# Nanobody changes at the surface of a DUF2917 family protein

Target, a DUF2917 family protein from Betaproteobacteria: MSTCREMTLRDGEILSLSHARGREITVLAGRLWITEEASNDDVWLEAGQHANLSGDGLAVIESVGASCVEIH

Starting nanobody: QVQLVESGGGLVQAGGSLRLSCAASGYTSSIGAMGWYRQAPGKERELVAGIYTRRGSTYYADSVKGRFTISRDNAKNTVYLQMNSLKPEDTAVYYCAAIDVDDSAEDYWGQGTQVTVSS

Backbone model:
């Protein structure tokens, strides 16, 4: 989406957040695969969904295809 | 350029099992993830299970965790959904989807296979 005002991620691009507790990730377009340190479950976010990060450690956010994301 | 064919749906009694298959053909080298969605009458389509091909990681909706298993046969470009301990609430049309990472907006969908769980 060439009109993404927030953050554009390309396929396979990784965004790593240390001390991610309290951050919120919203997918405006595309899809994300999210892994949090100490979490047994990965998260798949689709467009229109959000996730609240709850761990004190590293969160790894990986784009599946191109995506447009917002981080609070 | 990618065609998805689902199979394995049918009628089963509660507590039973079914195995769905999704065979991908065509230009499959650009598929980054595959998943199963379902849609019951009057409800929105929901993601049930997915597999991320780059990592081999899997995702399951809470309503199916512990009962459904998604897997992939790399040699055949085929994804499976093993559904155990089926409930009437699992009744839906199940769709296979593939996410094309070369075109950021393009998903491929199968035609759907009906799963009906009788009590």
């Amino acid at each position: 989406m060439s009109t993404c005002r927030e953050m554009t991620l390309r396929d396979g691009e990784i965004l790593s957040l240390s001390h991610a507790r309290g951050r919120e990730i919203t997918v405006l377009a595309g899809r994300l695969w999210i892994t949090e340190e100490a979490s047994n479950d990965d998260v798949w976010l689709e467009a229109g969904q959000h996730a609240n990060l709850s761990g004190d450690g590293l969160a790894v956010i990986e784009s599946v295809g191109a995506s447009c994301v917002e981080i609070h | 350029q990618v065609q998805l064919v689902e199979s394995g749906g049918g009628l089963v009694q509660a507590g039973g099992s079914l195995r769905l298959s999704c065979a991908a053909s065509g230009y499959t080298s650009s598929i980054g993830a595959m998943g199963w969605y379902r849609q019951a009458p009057g409800k929105e389509r929901e993601l049930v299970a997915g597999i991320y091909t780059r990592r081999g990681s899997t995702y399951y909706a809470d309503s199916v965790k512990g009962r459904f298993t998604i897997s992939r046969d790399n040699a055949k470009n085929t994804v499976y959904l093993q559904m155990n301990s089926l409930k009437p609430e699992d009744t839906a049309v199940y769709y296979c989807a593939a996410i094309d990472v070369d075109d950021s907006a393009e998903d491929y969908w199968g035609q759907g296979t009906q799963v009906t769980v009788s009590s």

The site combined exposed target tryptophans (W33, W44), acidic residues (D11, D41, E46, E62), the basic R31 and a loop at V64–A66. The nanobody met it mainly with CDR2, CDR3 and framework side chains.

Every structure and binding outcome here was predicted, and nothing was measured. Numbering is sequential along each chain, and residues belong to the nanobody unless marked as the target's. The starting nanobody served as the first lead.

## Design 1: A33→K/Y52→K/Y59→W

A33 lay against target W44, and Y59 against both target tryptophans. Y52 touched target W33 and V64 and hydrogen-bonded to target E62. Computed binding went down sharply, and no reliable pose emerged. Lysine may have sat poorly beside target W44, though any of the changes could have been responsible.

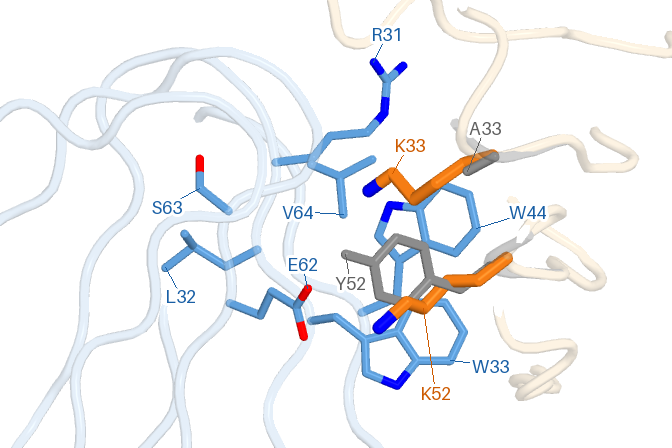
Y52→K and A33→K overlaid on the earlier pose near target W33, W44 and E62, with old side chains gray, new ones orange and target residues blue. Dashes in these pictures mark polar contacts in a single prediction; the description keeps to bonds found in a majority of the models.

## Design 2: G50→I/Y52→W/V101→Y

G50 grazed the target tryptophans, Y52 contacted target W33, E62 and V64, and V101 rested on target D11, V64 and G65. The design was far inferior by the score. Its placement was uncertain, and three larger side chains may have crowded the interface.

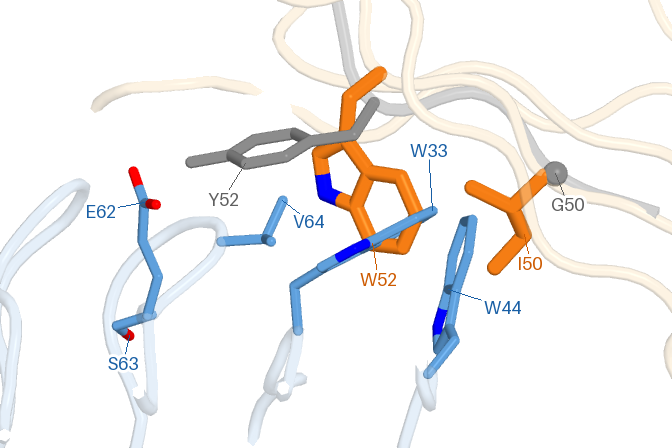
Y52→W and G50→I overlaid on the earlier pose, with target W33, W44 and E62.

## Design 3: G50→E/S104→I

G50 sat at the edge of the target tryptophans, and S104 lay against target A66. This pair came out behind in the prediction, without a dependable pose. Burying a carboxylate beside aromatic rings could have been costly.

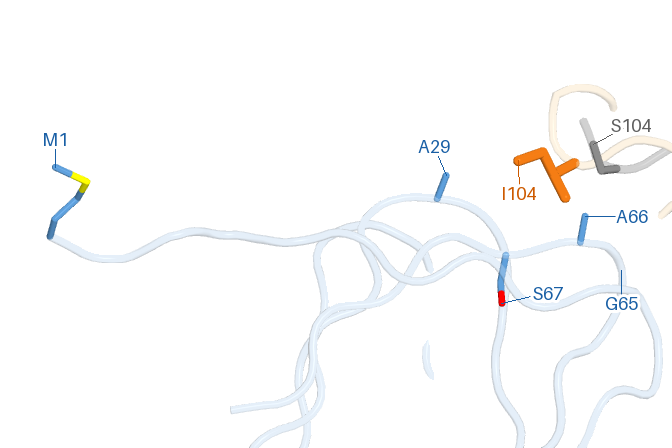
S104→I with target A29, A66 and S67.

## Design 4: Y52→S/R55→G

Both residues engaged target E62, Y52 by a hydrogen bond and R55 by a salt bridge. Computed binding fell steeply and the pose was unresolved. Shortening both probably deprived that glutamate of two partners.

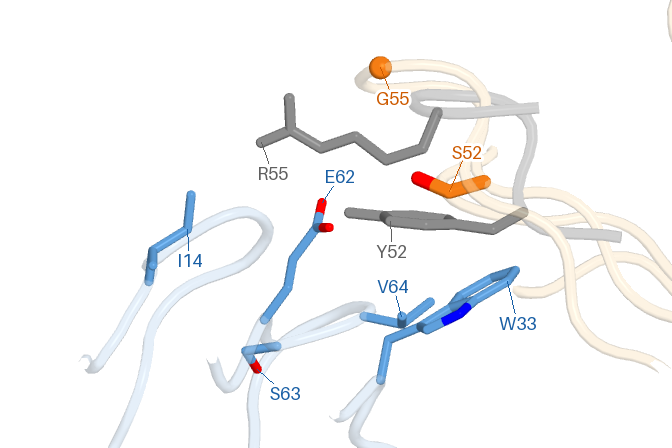
Y52→S and R55→G with target W33, E62 and V64.

## Design 5: S57→P/Y59→N/S104→G

S57 and Y59 shared target W33, Y59 also reached target W44, and S104 met target A66. The variant finished far behind in the prediction, with no trustworthy placement. Asparagine likely covered the tryptophans less well, and proline may have distorted CDR2.

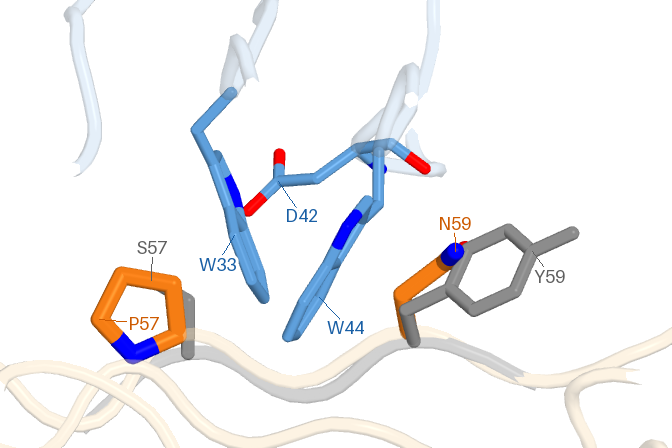
Y59→N and S57→P with target W33, D42 and W44.

## Design 6: V101→Y/S104→P

These CDR3 residues flanked the target loop, V101 at its V64 and G65 and S104 at its A66. By the score, the result was much inferior. No clear pose formed, perhaps because tyrosine was too bulky so near the target backbone.

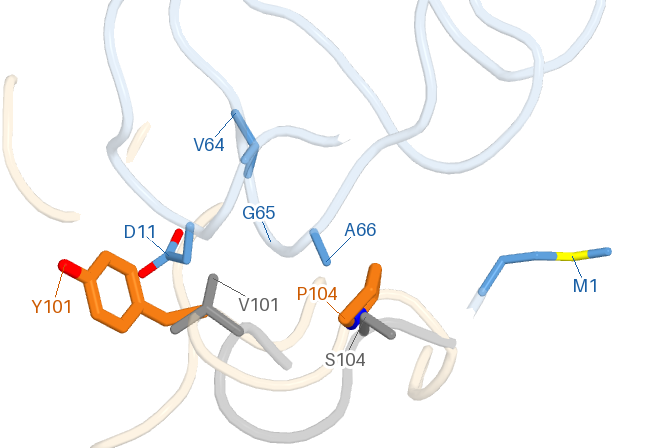
S104→P and V101→Y overlaid on the earlier pose, with target D11 and V64–A66.

## Design 7: Y52→K/R54→T/R55→Y

All three contacted target E62, and R54 also formed a salt bridge with target D11. Computed binding went down a long way, leaving the docking uncertain. One lysine apparently could not replace two arginines and a tyrosine at this acidic patch.

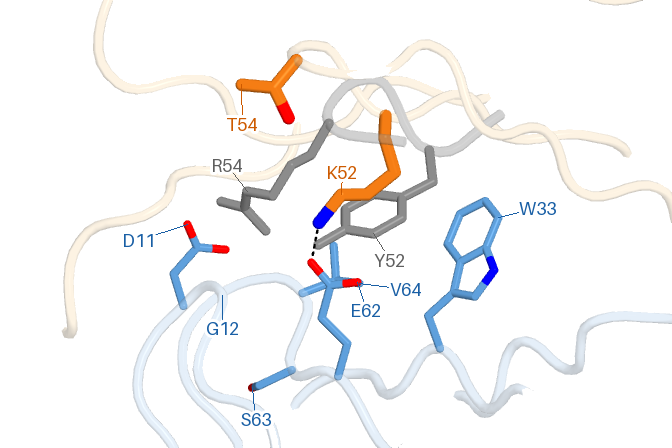
Y52→K and R54→T with target D11, W33 and E62.

## Design 8: G50→I/R54→Y/S57→I

G50 and S57 bordered target W33, while R54 paired with target D11 and E62. The prediction put this design well behind and gave no firm pose. Lost charge and added bulk were both plausible causes.

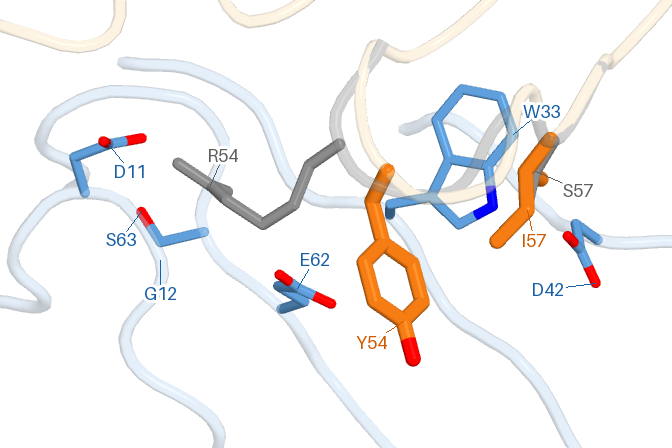
R54→Y and S57→I overlaid on the earlier pose, with target D11, W33 and E62.

## Design 9: Y52→P/I99→L/V101→L

Y52 bonded to target E62, I99 leaned on target R31 and W44, and V101 met the target loop. The combination was markedly inferior by the score and could not be placed reliably. Proline, which cannot donate a hydrogen bond, may have mattered more than the conservative leucines.

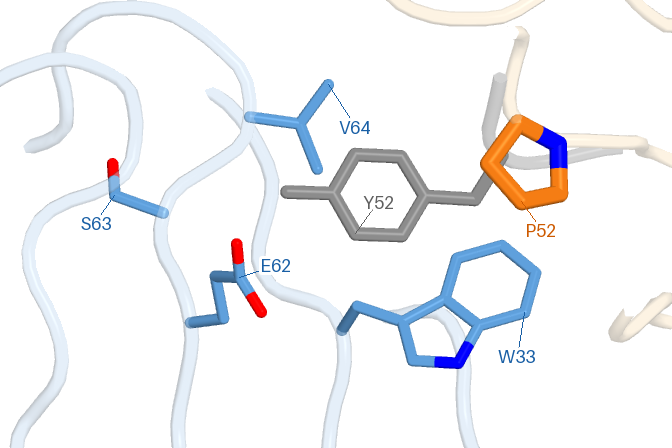
Y52→P overlaid on the earlier pose, with target W33, E62 and V64.

## Design 10: S29→G/Y52→D/S104→G

S29 had no stable target contact, Y52 bonded to target E62, and S104 touched target A66. Computed binding went down, with the pose in doubt. Aspartate would be expected to repel the neighboring target glutamate.

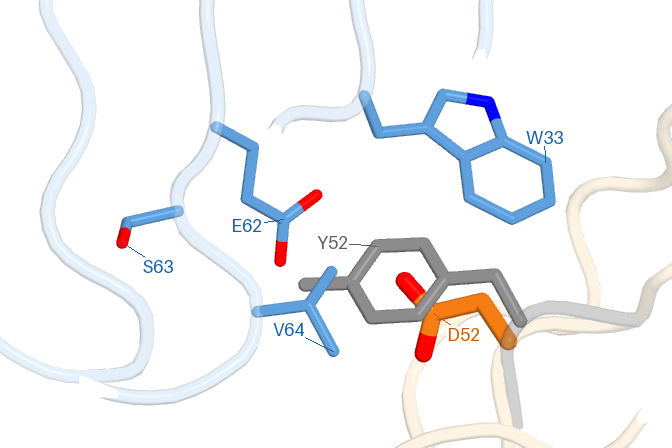
Y52→D with target W33, E62 and V64.

## Design 11: G50→M/R54→H/V101→S

G50 skimmed the target tryptophans, R54 bridged target D11 and E62, and V101 also touched target D11. This set came out far behind in the prediction and lacked a settled pose. Histidine, shorter and mostly neutral, probably substituted poorly for arginine.

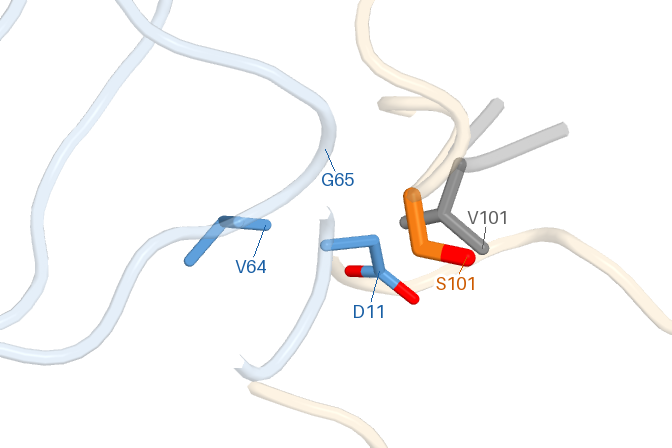
V101→S overlaid on the earlier pose, with target D11, V64 and G65.

## Design 12: S30→I/V101→A/S104→P

S30 made no lasting contact, whereas V101 and S104 lay along the target's V64–A66 loop. The design was inferior by the score. With no reliable pose, contacts could not explain why.

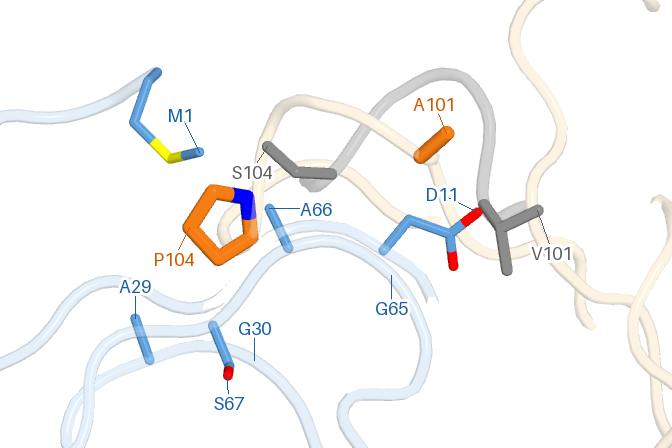
V101→A and S104→P with target D11, G30 and A66.

## Design 13: G50→S/Y52→F/I99→G

G50 lay near the target tryptophans, Y52 bonded to target E62, and I99 covered target R31 and W44. Computed binding dropped heavily, and no convincing pose remained. Losing both the tyrosine hydroxyl and the isoleucine side chain likely stripped away polar and nonpolar contacts together.

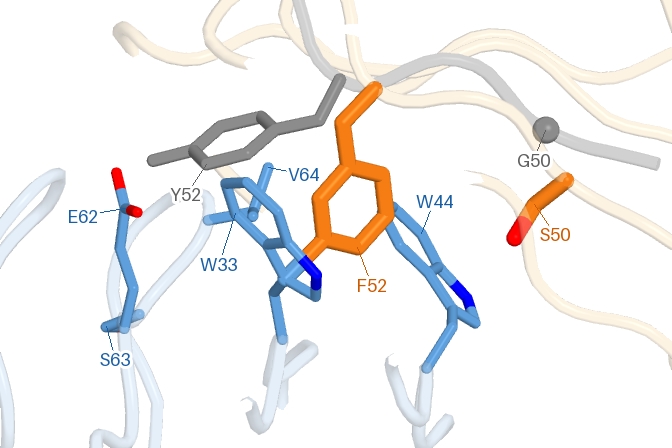
Y52→F and G50→S with target W33, W44 and E62.

## Design 14: G32→A/V101→A/S104→P

G32 had no steady contact, V101 touched target D11, V64 and G65, and S104 touched target A66. This design came out ahead in the prediction and became the current lead.

A101 stayed against target D11 and formed a backbone-to-backbone hydrogen bond with target A66. P104 made another with target G30 and nestled against target A29, A66 and S67. A32 only brushed the target. Y52 and R54 gained hydrogen bonds to the backbone of target S63 and D11, respectively, while R54 lost its salt bridge to target E62 and A33 left target W44.

A small side chain and a rigid proline may have let CDR3 lie closer to the target backbone. However, design 12 shared both changes, so either A32 helped here or I30 hurt there.

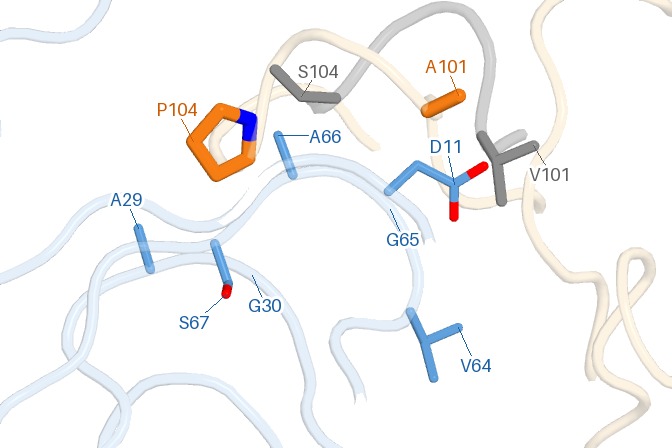
S104→P and V101→A with target D11, A29, G30, A66 and S67.

## Design 15: M34→V/Y52→R

M34 made no stable target contact. In the current lead, Y52 touched target V64 and hydrogen-bonded to target E62 and the backbone of target S63. Computed binding went up, and both changes were carried forward.

R52 formed salt bridges with target D11 and E62 while lying against target W33 and V64. R54 lost its contacts with target D11 and G12, and D62 came near the like-charged target D41. Arginine's long stem and broad charged tip probably suited this mix of nonpolar and acidic surface. V34 still made no steady contact, though an indirect contribution remained possible. Lysine at 52 had fared poorly, but alongside other disruptive changes.

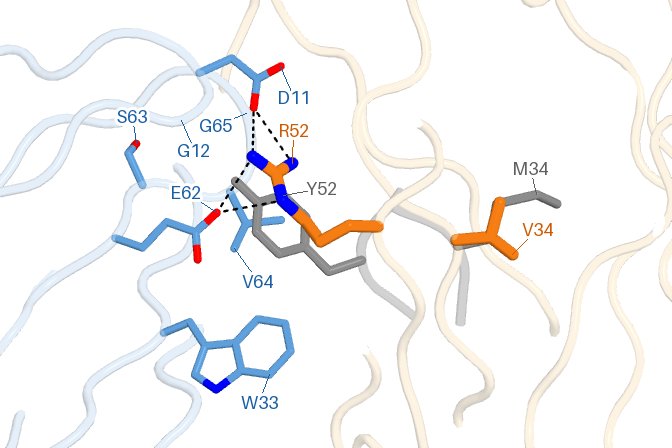
Y52→R and M34→V with target D11, W33, E62 and V64.

## Design 16: D100→S/A105→D/E106→L

D100 grazed target G65 and A66, while A105 and E106 had no lasting contacts. Superior by the score, this design took over as the current lead. S100 kept the same light touch, D105 brushed target A29, and L106 stayed clear. The contacts did not explain the gain, although one less negative charge may have helped near an acidic site.

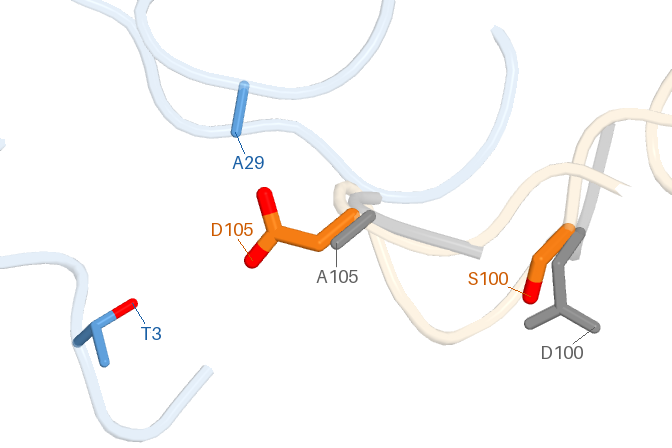
D100→S and A105→D with target T3 and A29.

## Design 17: T58→D/A101→S/D102→Q

T58 and D102 lightly touched target W33 and A66, respectively. A101 met target D11 and bonded to the backbone of target A66. The prediction placed this variant behind the current lead. S101 preserved both interactions, and Q102 added only a faint touch on target M1, so the contacts offered no clear cause.

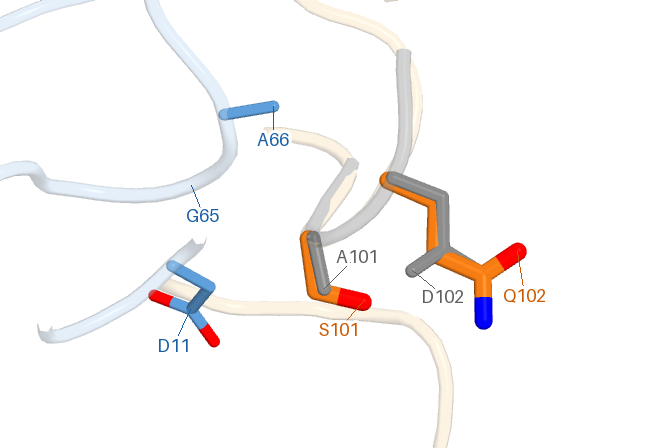
A101→S and D102→Q with target D11, G65 and A66.

## Design 18: S100→G/A101→L/D103→G

S100 and D103 skirted target A66, to whose backbone A101 was bonded. Computed binding went down substantially. L101 retained alanine's contacts, but P104 lost its backbone bond to target G30. Two glycines may have loosened CDR3, or leucine may have shifted it.

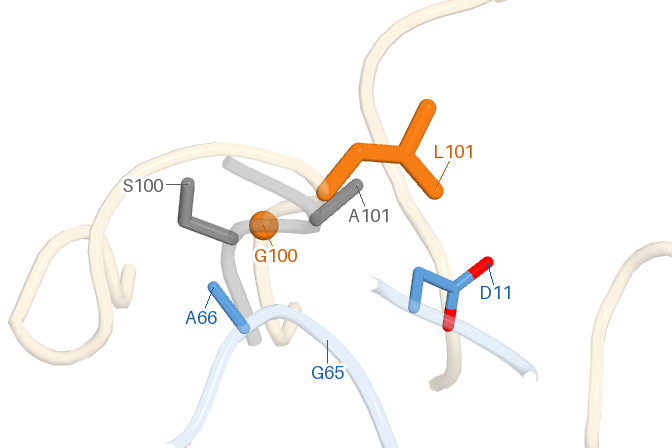
A101→L and S100→G with target D11, G65 and A66.

## Design 19: R55→N/I99→K/P104→N

R55 paired with target E62, I99 lay on target R31, W44 and V64, and P104 bonded to target G30. The outcome was far inferior by the score, with no credible pose. A salt-bridge partner and proline's rigidity were gone, and lysine may have been repelled by target R31.

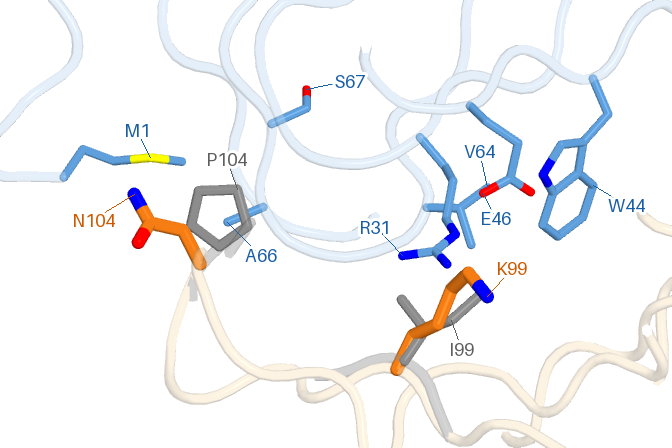
P104→N and I99→K overlaid on the earlier pose, with target R31, W44 and A66.

## The final design and the target's preferences

Design 16 was the best overall, carrying G32→A/M34→V/Y52→R/D100→S/V101→A/S104→P/A105→D/E106→L. It came out far ahead of the start in the prediction, with a moderately confident interface.

Final nanobody: QVQLVESGGGLVQAGGSLRLSCAASGYTSSIAAVGWYRQAPGKERELVAGIRTRRGSTYYADSVKGRFTISRDNAKNTVYLQMNSLKPEDTAVYYCAAISADDPDLDYWGQGTQVTVSS

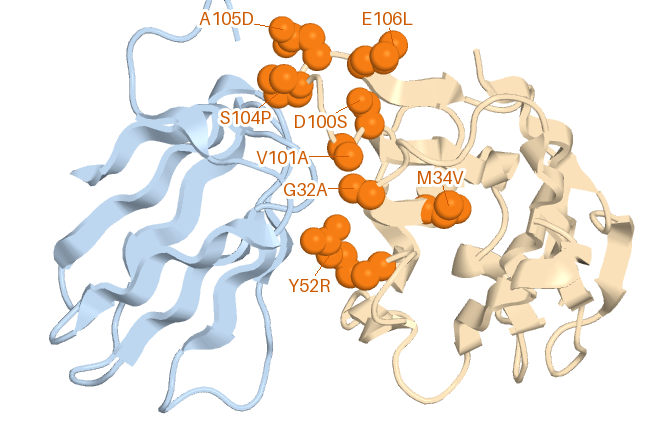
The final complex, with the target pale blue, the nanobody pale orange and changed side chains as orange spheres.

The predictions favored arginines at 52 and 55 facing the target's D11/E62 patch, and L47, S57, Y59 and I99 covering its tryptophans. In CDR3 they favored a small nonpolar residue at 101 and proline at 104, whose backbones bonded to target A66 and G30. Y37 hydrogen-bonded to target R31 and E46, K65 paired with target D41, and D107 with target R31, though these three were never varied.

The predictions disfavored designs that added a side chain at G50, enlarged position 101, put acid at 52, removed CDR2 arginines, or placed glycine or lysine at 99. Because every change came bundled with others, these are patterns across designs and not isolated effects.